The target is the large ribosomal subunit protein uL18 from a Cloacimonadota bacterium: MADIKNKAERRVMRHARVRKRIAGTEAQPRLVVFRSSKHLYAQVVNDDANVTITGASTLSPEIKETIAGKTRSEQATELGKLISKKMKDKSIEKVVFDRNGYPYHGIVKLIAEAVRAEKLLN

The starting binder is a 119-residue nanobody, numbered sequentially rather than by an antibody scheme: QVQLQESGGGLVQAGGSLRLSCAASGSNLDILRNGWYRQAPGKLRELVAAINDDGSTTYADSVKGRFTISRDNAKNTVYLQMNSLKAEDTAVYYCNAAVARGYDVVTYWGQGTQVTVSS

Predicted complex (target, then binder):
């Protein structure tokens, strides 16, 4: 009897919402990174609500002058610091990291490690 | 705005192949990442494959070795080559694109194309 009731409730939730393997919630949003040849982007998303909570990039006014003339590695660290500040301004305590299929090294690792240093990522 | 149009779906025998296409149109198509997702009846939508701007790819474990994502930048079109198809691959397939908009990223979705694999 519990299985039948729980199954019906799960079916209703599935029809109402898209689920992903790495998914952000309001309590623990998803920090996702994107790269282009010239720029780095980070977004913090609540997948349950389909909302981008905050975001930053190496084009963000807050750091654009700070990163001028710096390497992509240095820019990645500065981006990680900026997105961490924005997360704290939104009272976010923890995120899950989505590397978007990039290997966990180099630029992507530097972004994540700057966020981990702020205790926002395990 | 960016519009995505899937094509190439249809009915195919198990063991067969299909090639899906997703053509992007619109202004300022600075696409950072394309993805293919699928949703079978009664199941959650899942990532199938994705390709980043630098060509790096991600595949769901269930499709590795059978599916290949590729991109033609000149045509702003992403493809999903699906080989050795199984009944379990039956689903509506959706493409998406994450597009740079200033310092932000906006994700656009296609309408979906049906793939049906018969035994």
């Amino acid at each position: 009897m519990a299985d039948i009731k729980n199954k019906a409730e799960r079916r209703v939730m599935r029809h109402a919402r898209v689920r992903k393997r790495i998914a952000g919630t309001e309590a623990q949003p998803r920090l996702v990174v994107f790269r282009s040849s010239k720029h780095l982007y980070a977004q913090v998303v609540n997948d349950d609500a389909n909302v981008t909570i905050t975001g930053a990039s190496t084009l963000s006014p807050e750091i654009k002058e700070t990163i001028a003339g710096k390497t992509r590695s240095e820019q990645a660290t500065e981006l990680g610091k900026l997105i961490s500040k924005k997360m704290k301004d939104k009272s976010i305590e923890k995120v899950v990291f989505d590397r978007n299929g990039y290997p966990y090294h180099g630029i992507v690792k530097l972004i994540a490690e700057a966020v981990r240093a702020e205790k926002l990522l395990n | 705005q960016v519009q995505l149009q899937e094509s190439g779906g249809g009915l195919v025998q198990a063991g067969g192949s299909l090639r899906l296409s997703c053509a992007a149109s619109g202004s300022n198509l600075d696409i950072l990442r394309n993805g293919w997702y699928r949703q079978a009846p009664g199941k959650l939508r899942e990532l199938v494959a994705a390709i980043n701007d630098d060509g790096s790819t991600t595949y769901a474990d269930s499709v590795k070795g059978r599916f290949t994502i590729s991109r033609d930048n000149a045509k702003n079109t992403v493809y999903l080559q699906m080989n050795s198809l199984k009944a379990e691959d039956t689903a509506v397939y959706y493409c998406n694109a994450a597009v740079a908009r200033g310092y932000d990223v906006v994700t656009y979705w296609g309408q979906g194309t049906q793939v049906t694999v018969s035994s």

The site centers on the target's strand residues Phe34, Tyr41 and Gln43, flanked by loops carrying Val18, Ser36, Leu59 to Glu62 and Asn100 to Tyr102. All structures and binding outcomes here are computed predictions, not measurements. Mutations are always in the binder, and the starting nanobody is the first lead.

The first design combines Thr57→Gln + Ala100→Asp + Tyr103→Arg. Thr57 has no stable contact, Ala100 rests on target Tyr41, and Tyr103 lies along target Leu59, Ser60 and Pro61, its backbone hydrogen-bonded to target Ser57. The design ranks far lower and cannot be placed reliably. Two new charges at largely nonpolar contacts may contribute, but their effects are not separable.

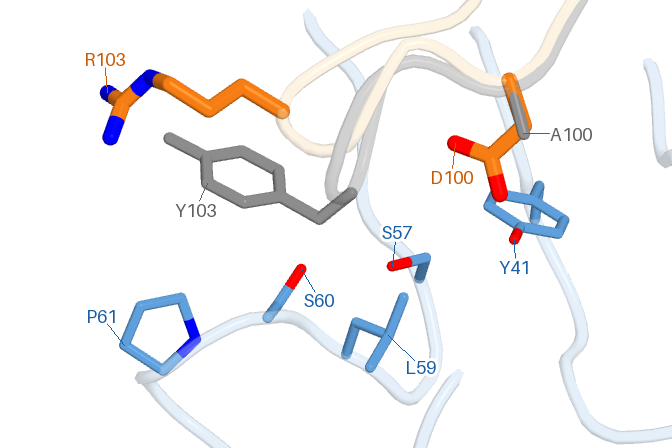
Tyr103→Arg and Ala100→Asp overlaid on the earlier pose near target Tyr41 and Leu59 to Pro61, with old side chains gray, new ones orange and target residues blue. Only one of the repeated predictions is pictured each time, with dashes for its possible hydrogen bonds; a bond that most other predictions lack is treated as absent in the text.

Tyr103→Glu replaces the same CDR3 ring beside target Leu59 to Pro61. It is expected to enhance affinity and becomes the current lead. Glu103 keeps the backbone bond and gives up target Pro61, but gains a hydrogen bond to target Ser60. That bond plausibly outweighs both the like charge of nearby target Glu62 and the loss of binder Asp104's hydrogen bond to target Gln43.

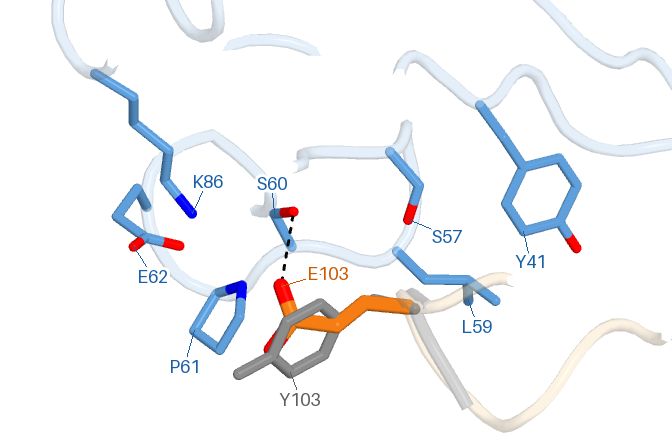
Tyr103→Glu beside target Ser57, Leu59, Ser60, Pro61 and Glu62.

Asn52→Arg + Glu103→Tyr + Val105→Ala restores the tyrosine and alters two other contacts. Asn52, in CDR2, bonds to the backbone of target Asn100 and touches target Tyr102, while Val105 covers target Phe34 and Tyr41. Binding is predicted to be much worse, with no dependable pose. Crowding at 52 and lost hydrophobic contact at 105 are both possible causes.

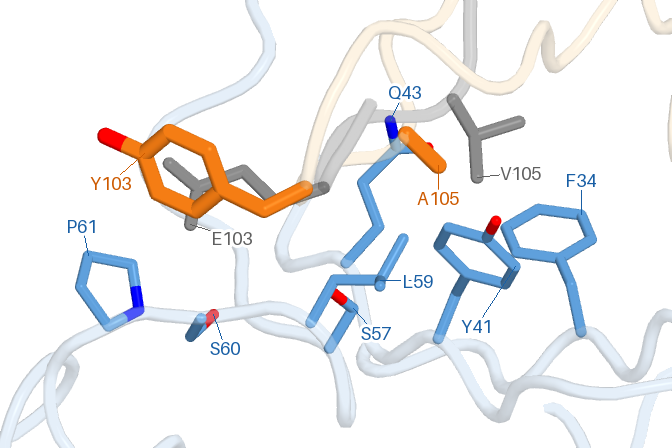
Glu103→Tyr and Val105→Ala near target Phe34, Tyr41, Gln43 and Ser60.

Asn52→Trp changes only the residue that meets target Asn100 and Tyr102. It is expected to reduce affinity sharply, and the model finds no convincing placement. The position probably needs a small polar side chain and lacks room for an indole.

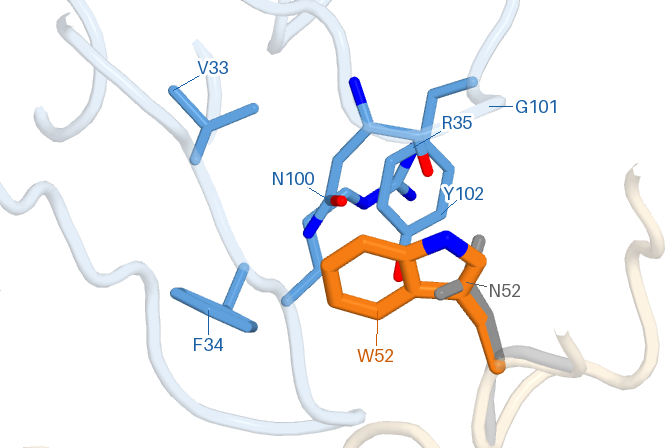
Asn52→Trp overlaid on the earlier pose near target Arg35, Asn100 and Tyr102.

The next design is Arg33→Gln + Ala100→Pro + Glu103→Tyr. Arg33, in CDR1, contacts target Phe34 and hydrogen-bonds to both the side chain and backbone of target Asn100. Ala100 touches target Tyr41, and Glu103 bonds to target Ser60. The design ranks far lower. In a shifted pose, Pro100 retains its contact, but Gln33 misses the backbone bond and Tyr103 the serine bond, losses that may add up.

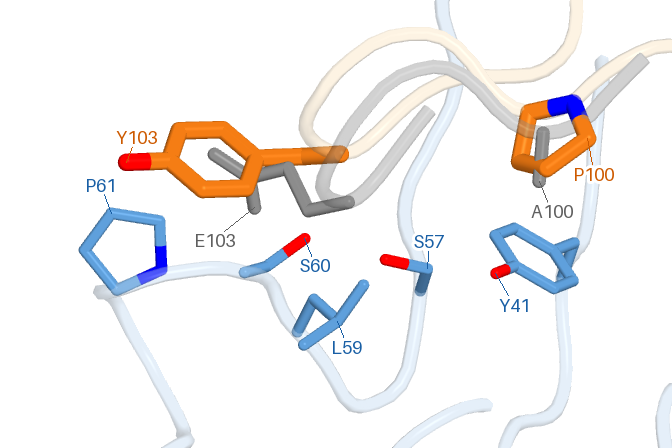
Glu103→Tyr and Ala100→Pro near target Tyr41 and Ser60, with the old binder overlaid on the new pose.

Asn52→Asp puts a charge of similar size against target Asn100 and Tyr102. This design is predicted to bind worse. Asp52 forms a salt bridge with target Arg35 and a hydrogen bond to target Tyr102, but cannot donate asparagine's bond to the backbone. The pose moves, drawing binder Leu32 and Arg33 off target Phe34, which may cost more than the new bonds return.

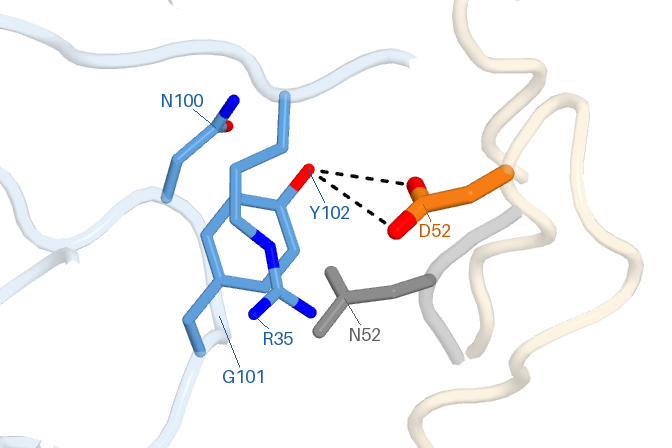
Asn52→Asp among target Arg35, Asn100 and Tyr102.

In Leu32→Tyr + Asp53→Asn + Ser56→Val, the replaced leucine nestles against target Phe34, Ser36 and Tyr41. Asp53 only grazes target Arg35 to Ser37 and Tyr102, and Ser56 brushes that same tyrosine. Predicted binding is far worse, and no reliable pose emerges. A bulky ring in leucine's place is a plausible cause, though it is not tested alone.

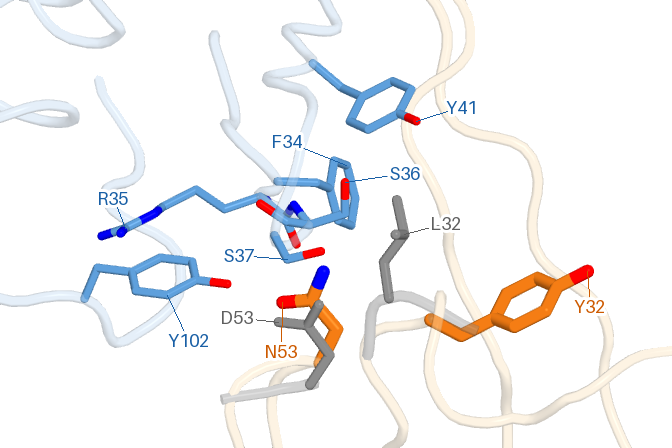
Asp53→Asn and Leu32→Tyr overlaid on the earlier pose near target Phe34, Ser36, Ser37 and Tyr41.

Asp53→Asn alone neutralizes the side chain at the edge of target Arg35 to Ser37. It ranks about level with the current lead, which is retained. Asn53 gains a hydrogen bond to the backbone of target Arg35 without evident benefit. The negative charge thus seems dispensable, and the preceding result more likely stems from positions 32 or 56.

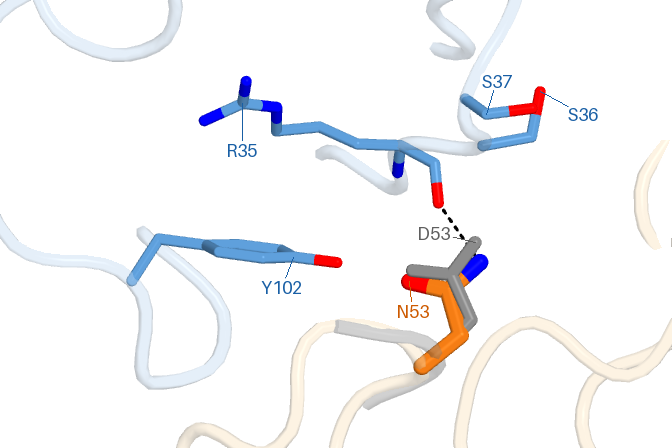
Asp53→Asn beside target Arg35, Ser36, Ser37 and Tyr102.

Arg33→Lys + Ala98→Met + Glu103→Gly alters two contacts with target Phe34, the bonds to target Asn100 and the hold on target Ser57 to Ser60. A large reduction in affinity is expected. Met98 still meets the phenylalanine, but Lys33 loses both that ring and its backbone bond, and Gly103 hardly reaches the target. Weakening two anchors probably outweighs a new salt bridge from binder Asp54 to target Arg35.

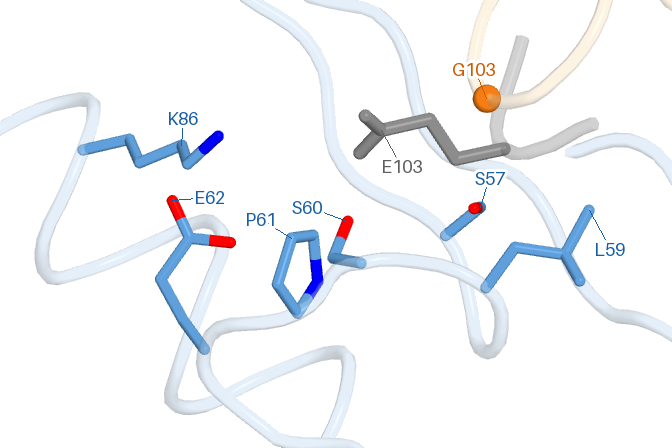
Glu103→Gly beside target Ser57, Leu59 and Ser60.

Arg33→Asp + Thr58→Arg + Tyr59→Gly reverses the charge facing target Phe34 and Asn100. Thr58 skims target Gly101, and the backbone of Tyr59 bonds to target Arg21. The design ranks far lower. The binder shifts, with Asp33 keeping one hydrogen bond and Gly59 no lasting contact. Arg58 takes over the bond to the backbone of target Asn100 and engages target Gly101 and Tyr102, apparently without compensating.

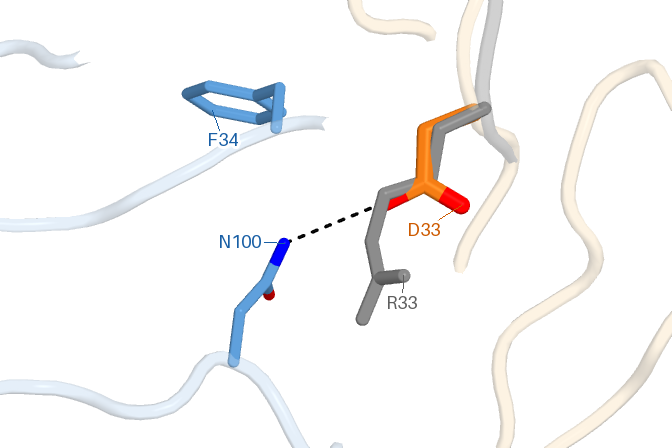
Arg33→Asp near target Phe34 and Asn100, with the old binder overlaid on the new pose.

Asp104→Pro replaces a CDR3 residue in marginal contact with target Tyr41. It is predicted to bind worse. Pro104 only brushes target Gln43, while its neighbor Glu103 gains a salt bridge to target Lys86 but loses target Leu59 and the backbone bond to target Ser57. Proline's constrained backbone probably pulls the loop out of line.

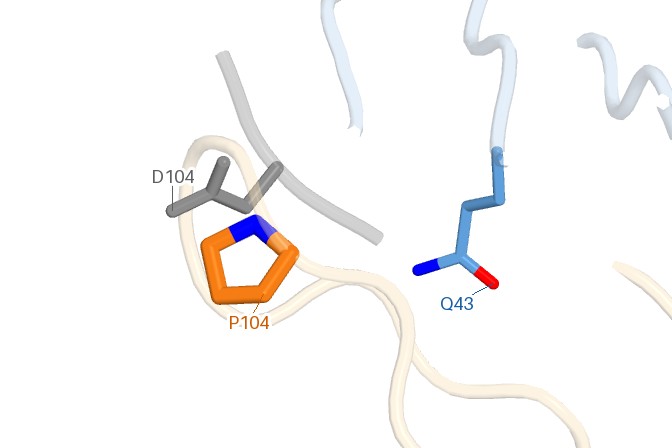
Asp104→Pro near target Gln43.

Asp53→Lys reverses the charge at the fringe of target Arg35 to Ser37. The design ranks far lower and adopts a different pose, in which Lys53 has no consistent partner. Since neutral asparagine is tolerated, lysine's length or repulsion from target Arg35 is a likelier cause than loss of the acid.

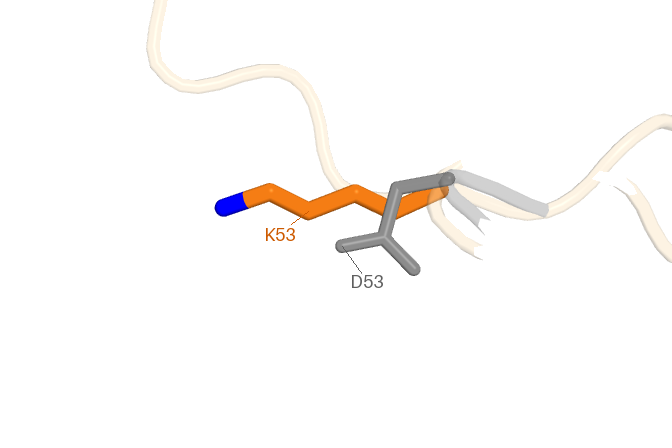
Asp53→Lys with the old binder overlaid on the new pose, where no target residue is close enough to be drawn.

Arg33→Leu + Thr58→Tyr + Glu103→Tyr replaces the partners of target Asn100 and Ser60, along with the light contact at target Gly101. Affinity is expected to fall steeply. In a displaced pose, Leu33 touches target Phe34 and Tyr102, and Tyr58 bonds to target Arg35 and covers target Gly101 to Pro103. However, binder residues 33 and 52 both lose their bonds to target Asn100, and the added packing seems a poor substitute.

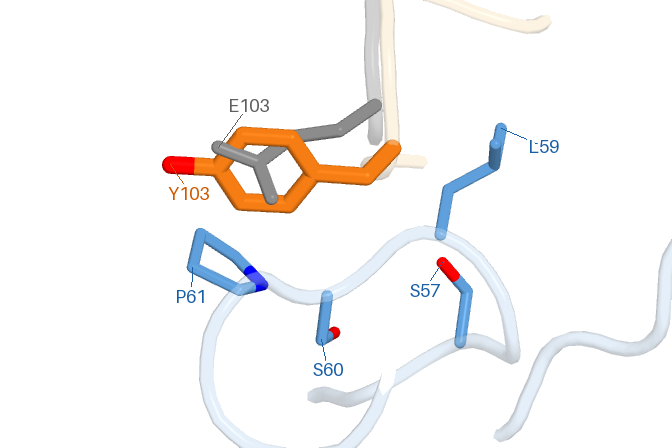
Glu103→Tyr near target Ser57 and Leu59 to Pro61, with the old binder overlaid on the new pose.

Leu32→Tyr + Ala100→Gly + Val105→Arg changes three residues that touch target Tyr41; Leu32 and Val105 also contact target Phe34. The design is predicted to bind much worse and has no trustworthy pose. This aromatic patch probably prefers compact aliphatic partners, although no single mutation can be blamed.

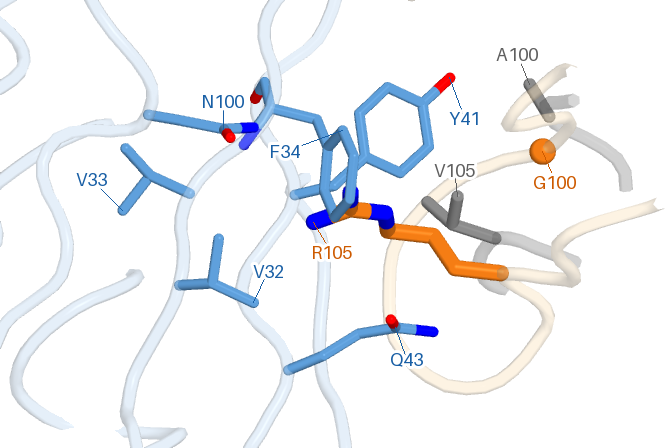
Val105→Arg and Ala100→Gly overlaid on the earlier pose near target Phe34, Tyr41 and Gln43.

Leu32→Ile + Asn52→Asp + Asp104→Leu changes the leucine against target Phe34, Ser36 and Tyr41, the asparagine at target Asn100 and Tyr102, and the loosely engaged CDR3 aspartate. It ranks higher and becomes the current lead. The pose shifts, and Leu104 now lies against target Gln43 and Gly55. Ile32 keeps target Ser36 and Tyr41, while Asp52 and binder Arg33 both hydrogen-bond to target Tyr102. Residues 32 and 33 leave target Phe34. Because Asp52 alone ranks lower, the gain presumably depends on Ile32, Leu104 or the combination.

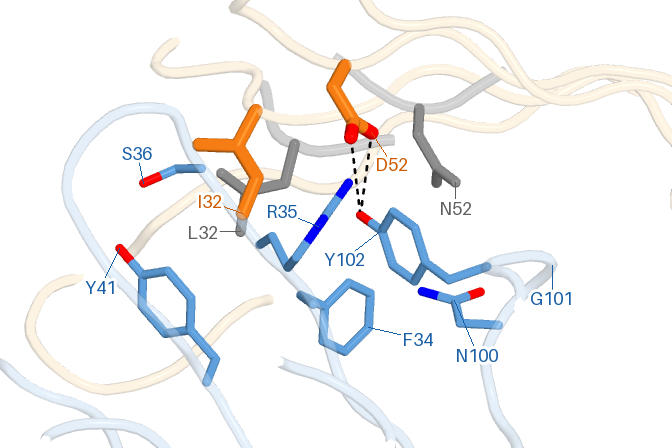
Leu32→Ile and Asn52→Asp near target Phe34, Ser36, Tyr41, Asn100 and Tyr102.

This design, carrying Leu32→Ile + Asn52→Asp + Tyr103→Glu + Asp104→Leu, is the best overall. It has a confidently modeled interface and is predicted to bind far better than the start: QVQLQESGGGLVQAGGSLRLSCAASGSNLDIIRNGWYRQAPGKLRELVAAIDDDGSTTYADSVKGRFTISRDNAKNTVYLQMNSLKAEDTAVYYCNAAVARGELVVTYWGQGTQVTVSS

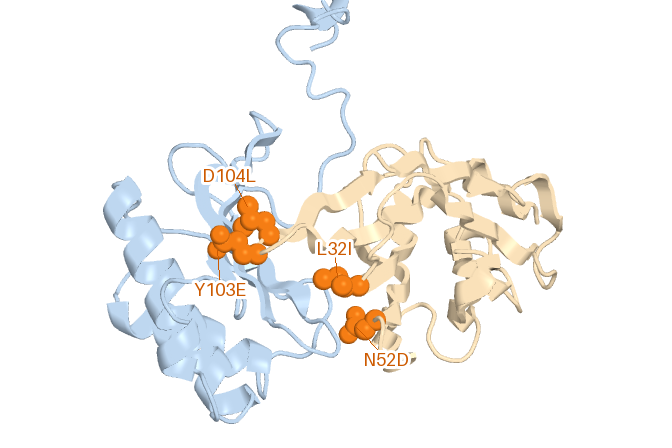
The final complex, with the target pale blue, the binder pale orange and side chains that differ from the start as orange spheres.

Against this target, the predictions favor compact aliphatic side chains at binder positions 32, 98 and 105 over target Phe34 and Tyr41, with leucine at 104 fitting beside target Gln43 and Gly55. They favor glutamate at 103, bonded to target Ser60, and a CDR3 backbone that keeps its bonds to target Ser57 and Gln43. The target's Asn100 to Tyr102 loop suits Arg33, replaced only in combinations that all rank far lower, and a small polar residue at 52, where aspartate succeeds only alongside other mutations. Position 53 accepts aspartate or asparagine. Framework residues Gln39, Leu44, Arg45 and Tyr94 complete the modeled interface along target Val18 to Arg21. The predictions disfavor bulk at 52, lysine at 53, proline at 104 and, less certainly, large or charged replacements over the aromatic patch.